# Binder designs against an Acidimicrobiaceae core-binding domain protein

The surface under review is a patch of helices and adjoining loops on a core-binding (CB) domain-containing protein from Acidimicrobiaceae. All structures and binding outcomes here come from prediction, and none has been measured.

Target: MGSLRLRTPPDVWELRLYMGRDANGRVHHKHTTFIGSKRAAERELARLSIEFESSALPTQNERTLWGAKTTFNDAILAWKQNGWQDLSPKTVSDYESLYRIHIRDKVGQTPIAKIGVFEIEAYFRSLSERGLGASGIRQVRAILHKAARLAGKWSGGVIPNPVSLVDLLKSSTKKSQVKSPALE

Starting binder: SFEELRREFRAQGADEEFELIMRYYQQNLAEMRRNGAANPEAVELLRESFEYQLRSQLARIRRANQ

Modelled complex:
């Protein structure tokens, strides 16, 4: 939500609101100085949080912050820029190959917020039907899962992770198939 | 709407799956609010995304019940 920091004792506070990440992965915060008691600063932070909920982000254009138009491609490229430097050259090569061949021009163009469980399962089936082995499919899934998780984190919860939802629903379906005792 | 989808899940005997998806929705909404990201457009995006997720899961359930 936001944070409060005493900048200058006893009564000068920095109020910091997390605004989200832009398409380049940069974090945006709104900073405001407030002079008063800690309790008054807490009330002001709460007020600003409500105002933020009822108004656009500083850049409400979906093209400038993580949102409705964010695709798997956007998330993967941001992850590559911020997370692939510590991977082995072979891993990077494998990921780049899988991305180019199987993701970029297919599911990669899909907004993360607009893909359902059924569509994800159908996509993985199509990879199997095209001859991608179990190891390759597992790697593609890992790439999509990590990218969606980072997009969720970087957007502050705006973008749900549909790959995690697949896992949740598989667990629920298994429980649903287990007979429920109606006994005492 | 969520209420219409709740009824459709119940008709398929899948009320527990509906509630799990809605719990995940509420968790995402709470996260959005904690991060100060819950403006009207972001909240609507989340709602539309989860309505789509519910419809996707319902299609899977209906296929399995054929």
């Amino acid at each position: 939500m936001g944070s409060l920091r005493l900048r200058t004792p006893p009564d000068v506070w920095e109020l910091r609101l997390y605004m989200g990440r832009d398409a380049n992965g940069r974090v945006h915060h709104k900073h405001t100085t407030f002079i008063g008691s800690k309790r008054a600063a807490e009330r002001e932070l709460a007020r600003l949080s409500i105002e933020f909920e009822s108004s656009a982000l500083p850049t409400q254009n979906e093209r400038t912050l993580w949102g409705a138009k964010t695709t798997f491609n956007d998330a993967i490229l941001a992850w590559k820029q911020n997370g692939w430097q510590d991977l082995s050259p072979k891993t990077v090569s494998d990921y780049e190959s899988l991305y180019r061949i199987h993701i970029r021009d297919k599911v990669g163009q899909t907004p993360i917020a607009k893909i359902g469980v059924f569509e994800i399962e159908a996509y993985f089936r199509s990879l199997s039907e095209r001859g991608l082995g179990a190891s390759g499919i597992r790697q593609v899934r890992a790439i999509l899962h990590k990218a969606a998780r980072l997009a969720g984190k970087w957007s502050g919860g705006v973008i749900p992770n549909p790959v995690s939802l697949v896992d949740l629903l598989k667990s629920s379906t298994k429980k649903s198939q287990v007979k429920s005792p109606a006994l005492e | 709407s969520f209420e219409e989808l709740r009824r459709e899940f119940r008709a398929q005997g899948a009320d527990e799956e509906f509630e799990l998806i809605m719990r995940y929705y509420q968790q995402n909404l709470a996260e959005m609010r904690r991060n100060g990201a819950a403006n009207p457009e972001a909240v609507e995006l989340l709602r539309e995304s989860f309505e789509y997720q519910l419809r996707s899961q319902l299609a899977r359930i209906r296929r399995a019940n054929q």

The starting minibinder, 66 residues long, is the first running best and has no reliably predicted position on the target.

## 1. Position 21

The first design has lysine in place of Ile21, on binder helix 2, with no established contacts to lose. Engineered into the running best, the swap loosens predicted binding and is dropped. Neither version docks convincingly, so contacts offer no explanation.

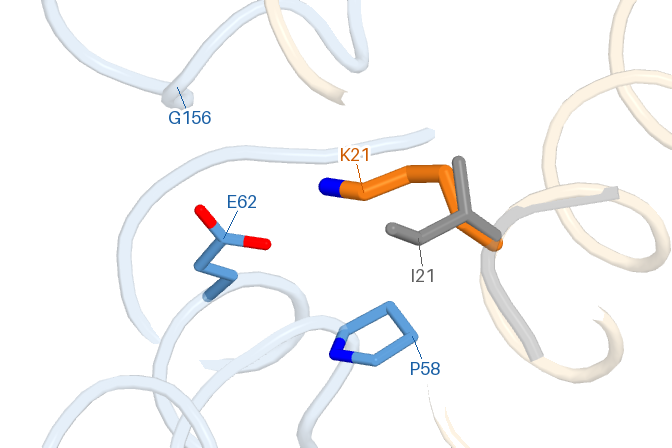
Lysine (orange) in place of Ile21 (gray) near target Pro58, Glu62 and Gly156 (blue), with the old binder laid onto the new pose. These views use one predicted model apiece and draw its polar contacts as dashes; the discussion ignores those that don't recur across predictions.

## 2. Position 52

Valine in place of Tyr52, on helix 3 of the still unplaced binder, yields a design predicted to grip the target more firmly. It becomes the running best. Val52 rests against target Lys114, and the smaller side chain may let the helix settle closer.

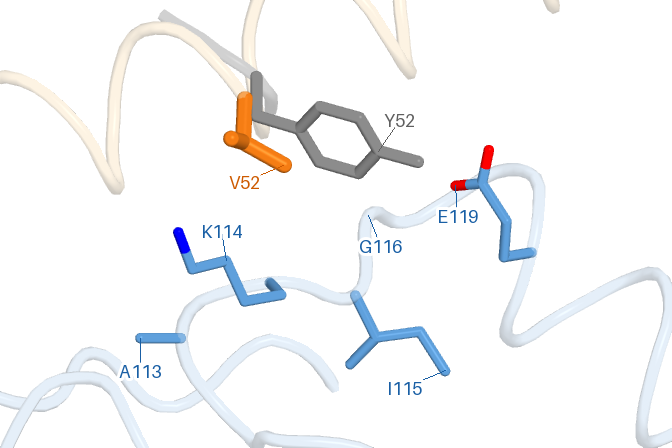
Valine in place of Tyr52, beside target residues Ala113 to Gly116.

## 3. Position 53

Gln53, on helix 3, hydrogen-bonds to the backbone of target Ile115 and packs against Leu165. With arginine in its place, modelled binding ends up far worse, and Gln53 stays. The binder loses its defined position, perhaps because the longer, charged side chain cannot fit where the amide does.

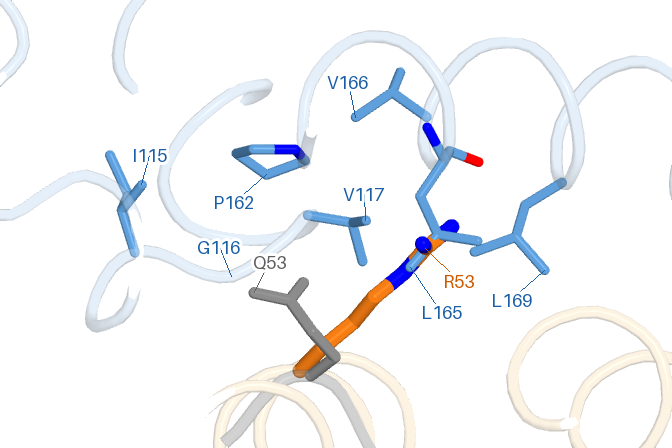
Arginine in place of Gln53, laid onto the earlier pose near target Ile115 and Leu165.

## 4. Position 46

Histidine goes in place of Leu46, a helix 3 residue that grazes target Gly157 and Val158. Predicted binding after the swap is reduced, so leucine remains. No dependable pose emerges; a polar ring may suit this greasy spot poorly.

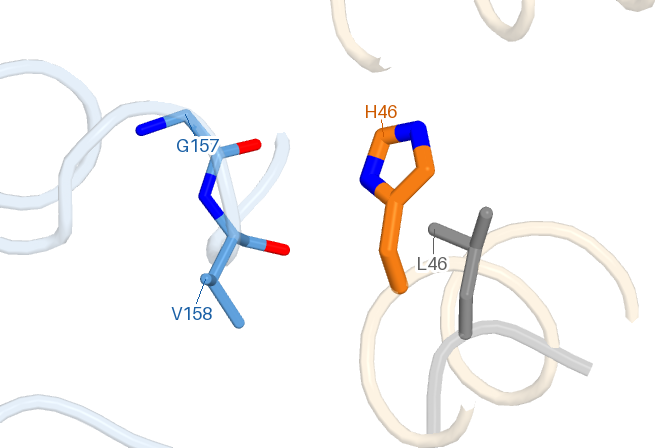
Histidine in place of Leu46, with target Gly157 and Val158.

## 5. Positions 17, 32 and 63

This design has arginine in place of Glu17, isoleucine in place of Met32 and lysine in place of Arg63. The old residues lie against target Leu169, Val158 and Phe118 respectively, with Arg63 also near the like-charged target Arg125. Together the swaps loosen predicted binding and are discarded. The docking becomes uncertain, and no single swap can be blamed.

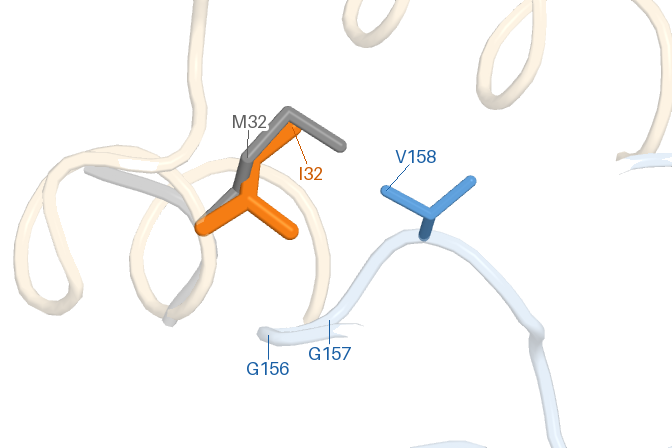
Isoleucine in place of Met32, laid onto the earlier pose near target Gly156 to Val158.

## 6. Position 45

Leu45, on helix 3, only brushes target Ala68 and Val158. Valine in its place yields a firmer predicted grip and joins the running best. Val45 packs against both, while binder Tyr24 gains contact with target Leu168 and binder Asn35 hydrogen-bonds to the backbone of target Gly156. The shorter side chain probably allows closer seating.

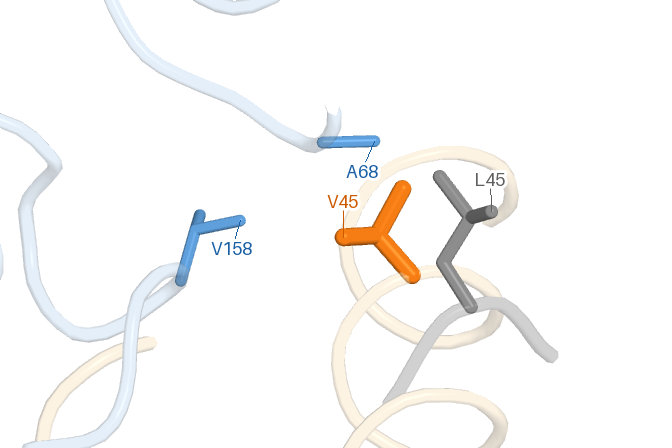
Valine in place of Leu45, with target Ala68 and Val158.

## 7. Positions 17, 24 and 31

Helix 2 takes isoleucine in place of Glu17, leucine in place of Tyr24 and glutamine in place of Glu31. Tyr24 hydrogen-bonds to the backbone of target Asn161 and leans on Leu165 and Leu168. Glu17 skims target Leu169 and Thr173, and Glu31 skims Gly156 and Gly157.

The binder ends up binding far worse in the model, and the swaps are dropped. It no longer docks reliably. Losing the tyrosine's ring and hydroxyl is a plausible cause, though untested alone.

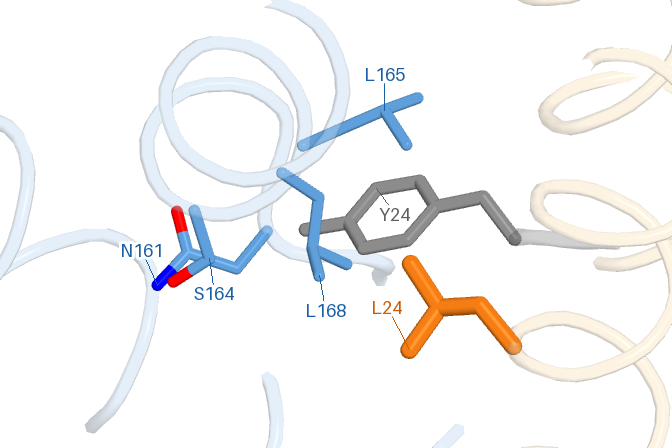
Leucine in place of Tyr24, with target Asn161, Leu165 and Leu168.

## 8. Position 59

Arginine goes in place of Ala59, a helix 3 residue with no lasting target contact. Predicted binding improves, making this the running best. Arg59 lies against target Phe118 and forms a salt bridge with Glu119. That reach apparently outweighs binder Ile21 leaving target Leu165 and binder Arg63 nearing target Arg125.

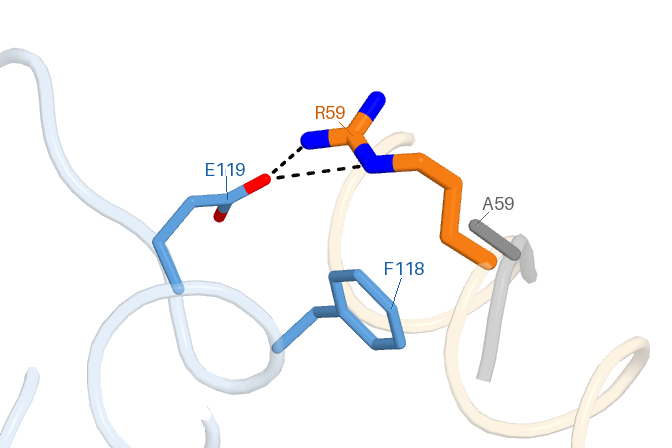
Arginine in place of Ala59, with target Phe118 and Glu119.

## 9. Position 59 again

Next comes glutamate in place of Arg59, the partner of target Phe118 and Glu119. The swap loosens predicted binding, so arginine stays. Glu59 still packs on the ring and binder Leu46 gains target Pro160, but the salt bridge is gone, suggesting that positive charge matters here.

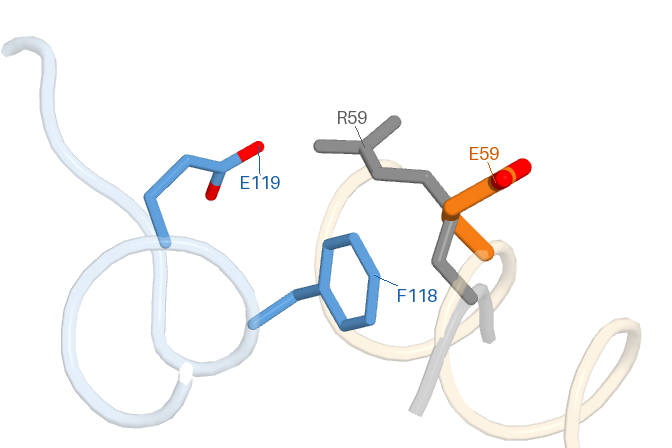
Glutamate in place of Arg59, with target Phe118 and Glu119.

## 10. Positions 16, 28 and 37

The swaps are glutamine in place of Glu16, threonine in place of Asn28 and serine in place of Ala37. Glu16 has no regular partner, Asn28 hydrogen-bonds to the backbone of target Gly157, and Ala37, in a binder loop, grazes target Ser155 and Gly156.

The set yields a weaker predicted grip and is not kept. Gln16 and Ser37 touch only lightly, and Thr28 meets Gly157 without the hydrogen bond. Binder Ser49 trades its backbone bond from target Ala113 to Val158, hinting at a less favorable seating.

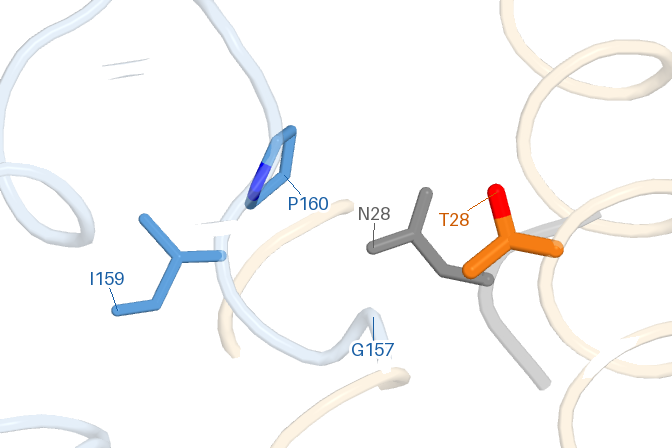
Threonine in place of Asn28, with target Gly157, Ile159 and Pro160.

## 11. Positions 20, 27 and 42

This design carries isoleucine in place of Leu20, phenylalanine in place of Gln27 and asparagine in place of Ala42. Leu20 brushes target Leu168 and Ser172, Gln27 rests on Leu183, and Ala42 just reaches Val158.

The binder ends up with better predicted binding and becomes the running best. Ile20 packs against target Leu169 and Ser172, and Asn42 against Val158, while Phe27 finds no stable partner. Binder Ile21 and Leu46 pick up target Leu165 and Pro160 respectively. Fuller packing likely helps, but the credit cannot be divided.

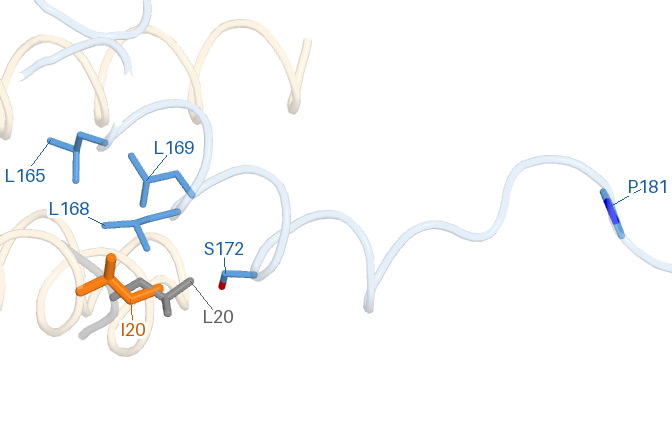
Isoleucine in place of Leu20, with target Leu168, Leu169 and Ser172.

## 12. Position 44

Glutamine goes in place of Glu44, a helix 3 residue without steady target contact. Predicted binding is essentially unchanged, and the running best stands. Gln44 also stays clear, which probably explains the tolerance, although binder Arg60 stops packing on target Glu121.

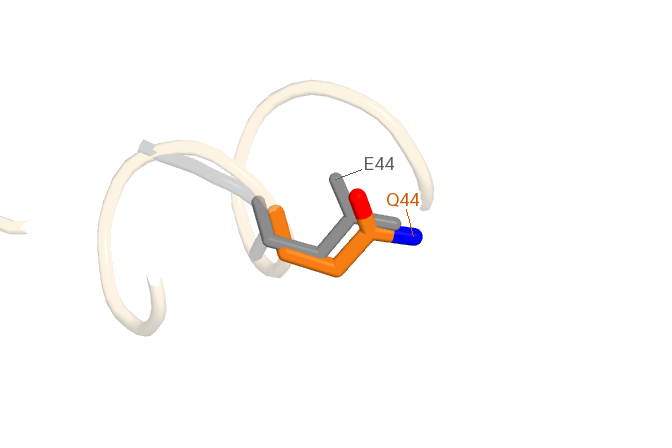
Glutamine in place of Glu44, with no target residue close enough to draw.

## 13. Positions 21 and 31

Here valine is in place of Ile21, which packs on target Leu165 and Leu169, and tyrosine in place of Glu31, which skims Gly156 and Gly157. The pair roughly preserves predicted binding and is not adopted. Val21 keeps both leucines. Tyr31 packs against the glycines, a gain perhaps offset by binder Asn35 losing its bond to target Gly156.

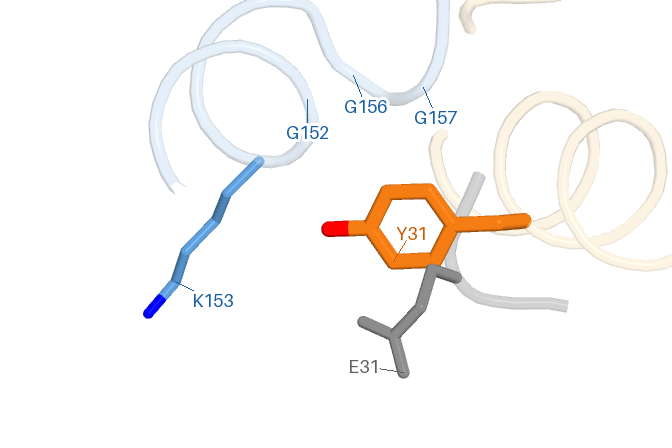
Tyrosine in place of Glu31, with target Gly156 and Gly157.

## 14. Positions 27 and 60

Glutamine returns in place of Phe27, which has no settled contact, and lysine goes in place of Arg60, which packs on target Phe118 and Glu121 and salt-bridges the latter. This yields a firmer predicted grip and a new running best. Lys60 keeps the ring contact and salt bridge, Gln27 remains free, and the pose shifts. The contacts do not explain the gain.

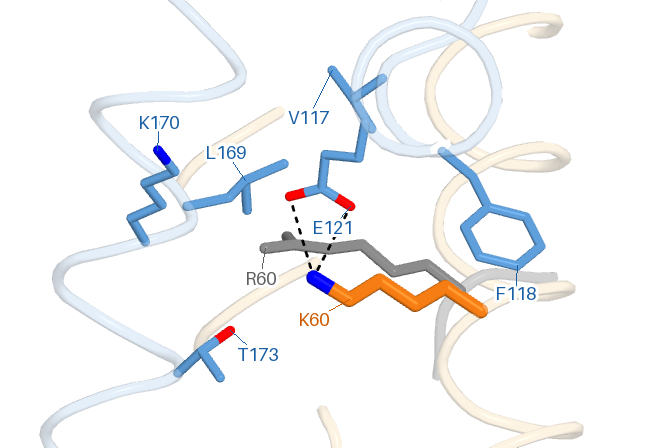
Lysine in place of Arg60, with target Phe118 and Glu121.

## 15. Position 31

Glu31 now just touches target Gly156. With alanine in its place, the binder is expected to bind about as well as before, and glutamate stays. The pose shifts, but Ala31 makes the same faint contact, suggesting this side chain contributes little.

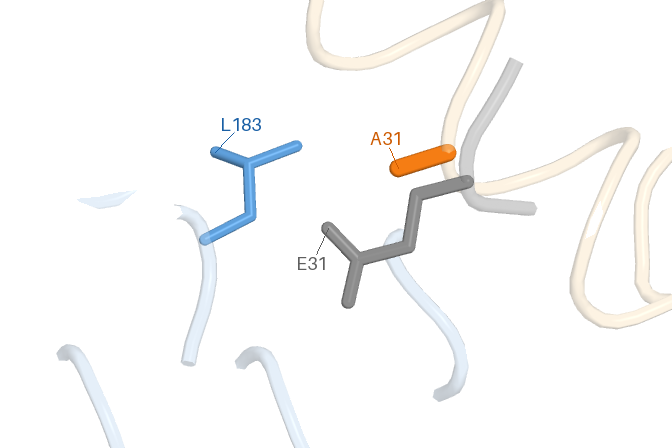
Alanine in place of Glu31, with target Leu183.

## 16. Position 56

Aspartate goes in place of Ser56, on helix 3. The serine sits against target Gly116 and hydrogen-bonds to Glu119 and the backbone of Val117 and Phe118. Predicted binding is reduced, so serine remains. Asp56 keeps the backbone bonds but brings negative charge beside target Glu119, likely causing repulsion. Binder Arg59 loses its salt bridge, and binder Gln57 leaves target Val117.

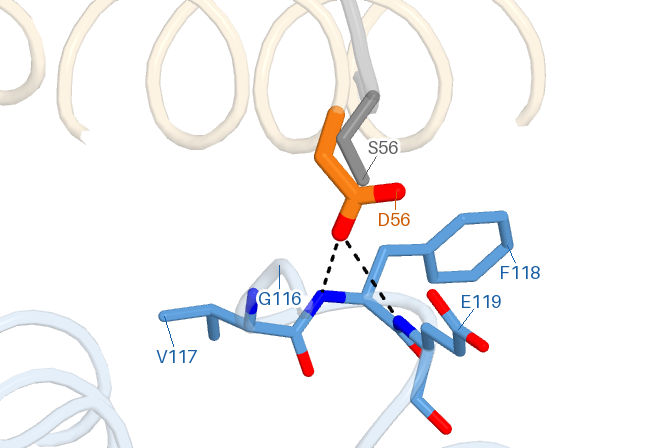
Aspartate in place of Ser56, with target residues Gly116 to Glu119.

## What the predictions favor

Design 14 is the overall best, with a confidently modelled interface and far better predicted binding than the start. Its changed residues are Ile20, Asn42, Val45, Val52, Arg59 and Lys60.

Final binder: SFEELRREFRAQGADEEFEIIMRYYQQNLAEMRRNGAANPENVEVLRESFEVQLRSQLRKIRRANQ

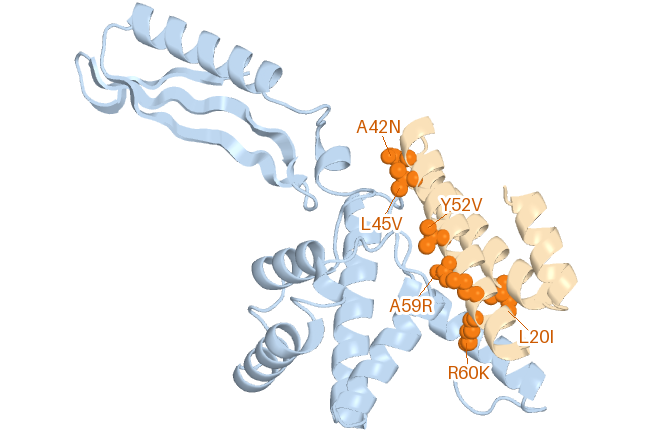
The final complex, with the target pale blue, the binder pale orange and side chains that differ from the start as orange spheres.

Along target Ala113 to Glu121, the predictions favor compact valine at binder position 52 and neutral hydrogen bonders at Ser49, Gln53 and Ser56. Positive side chains at 59 and 60 lie against target Phe118 and pair with Glu119 and Glu121.

Target Leu165, Leu168 and Leu169 are covered by binder Ile20, Ile21 and Tyr24, suggesting a need for hydrophobic side chains, with the tyrosine also bonding to the target backbone. Around target Val158 and Pro160, the favored binder has valine at 45 and leucine at 46, supported by Met32, Asn42 and Phe50. Binder positions 31 and 44 appear tolerant.

The predictions argue against acids at binder positions 56 and 59, arginine at 53, histidine at 46 and, on less certain structural grounds, lysine at 21. Replacing Tyr24 or Asn28 also looks risky, although each was changed only alongside other residues.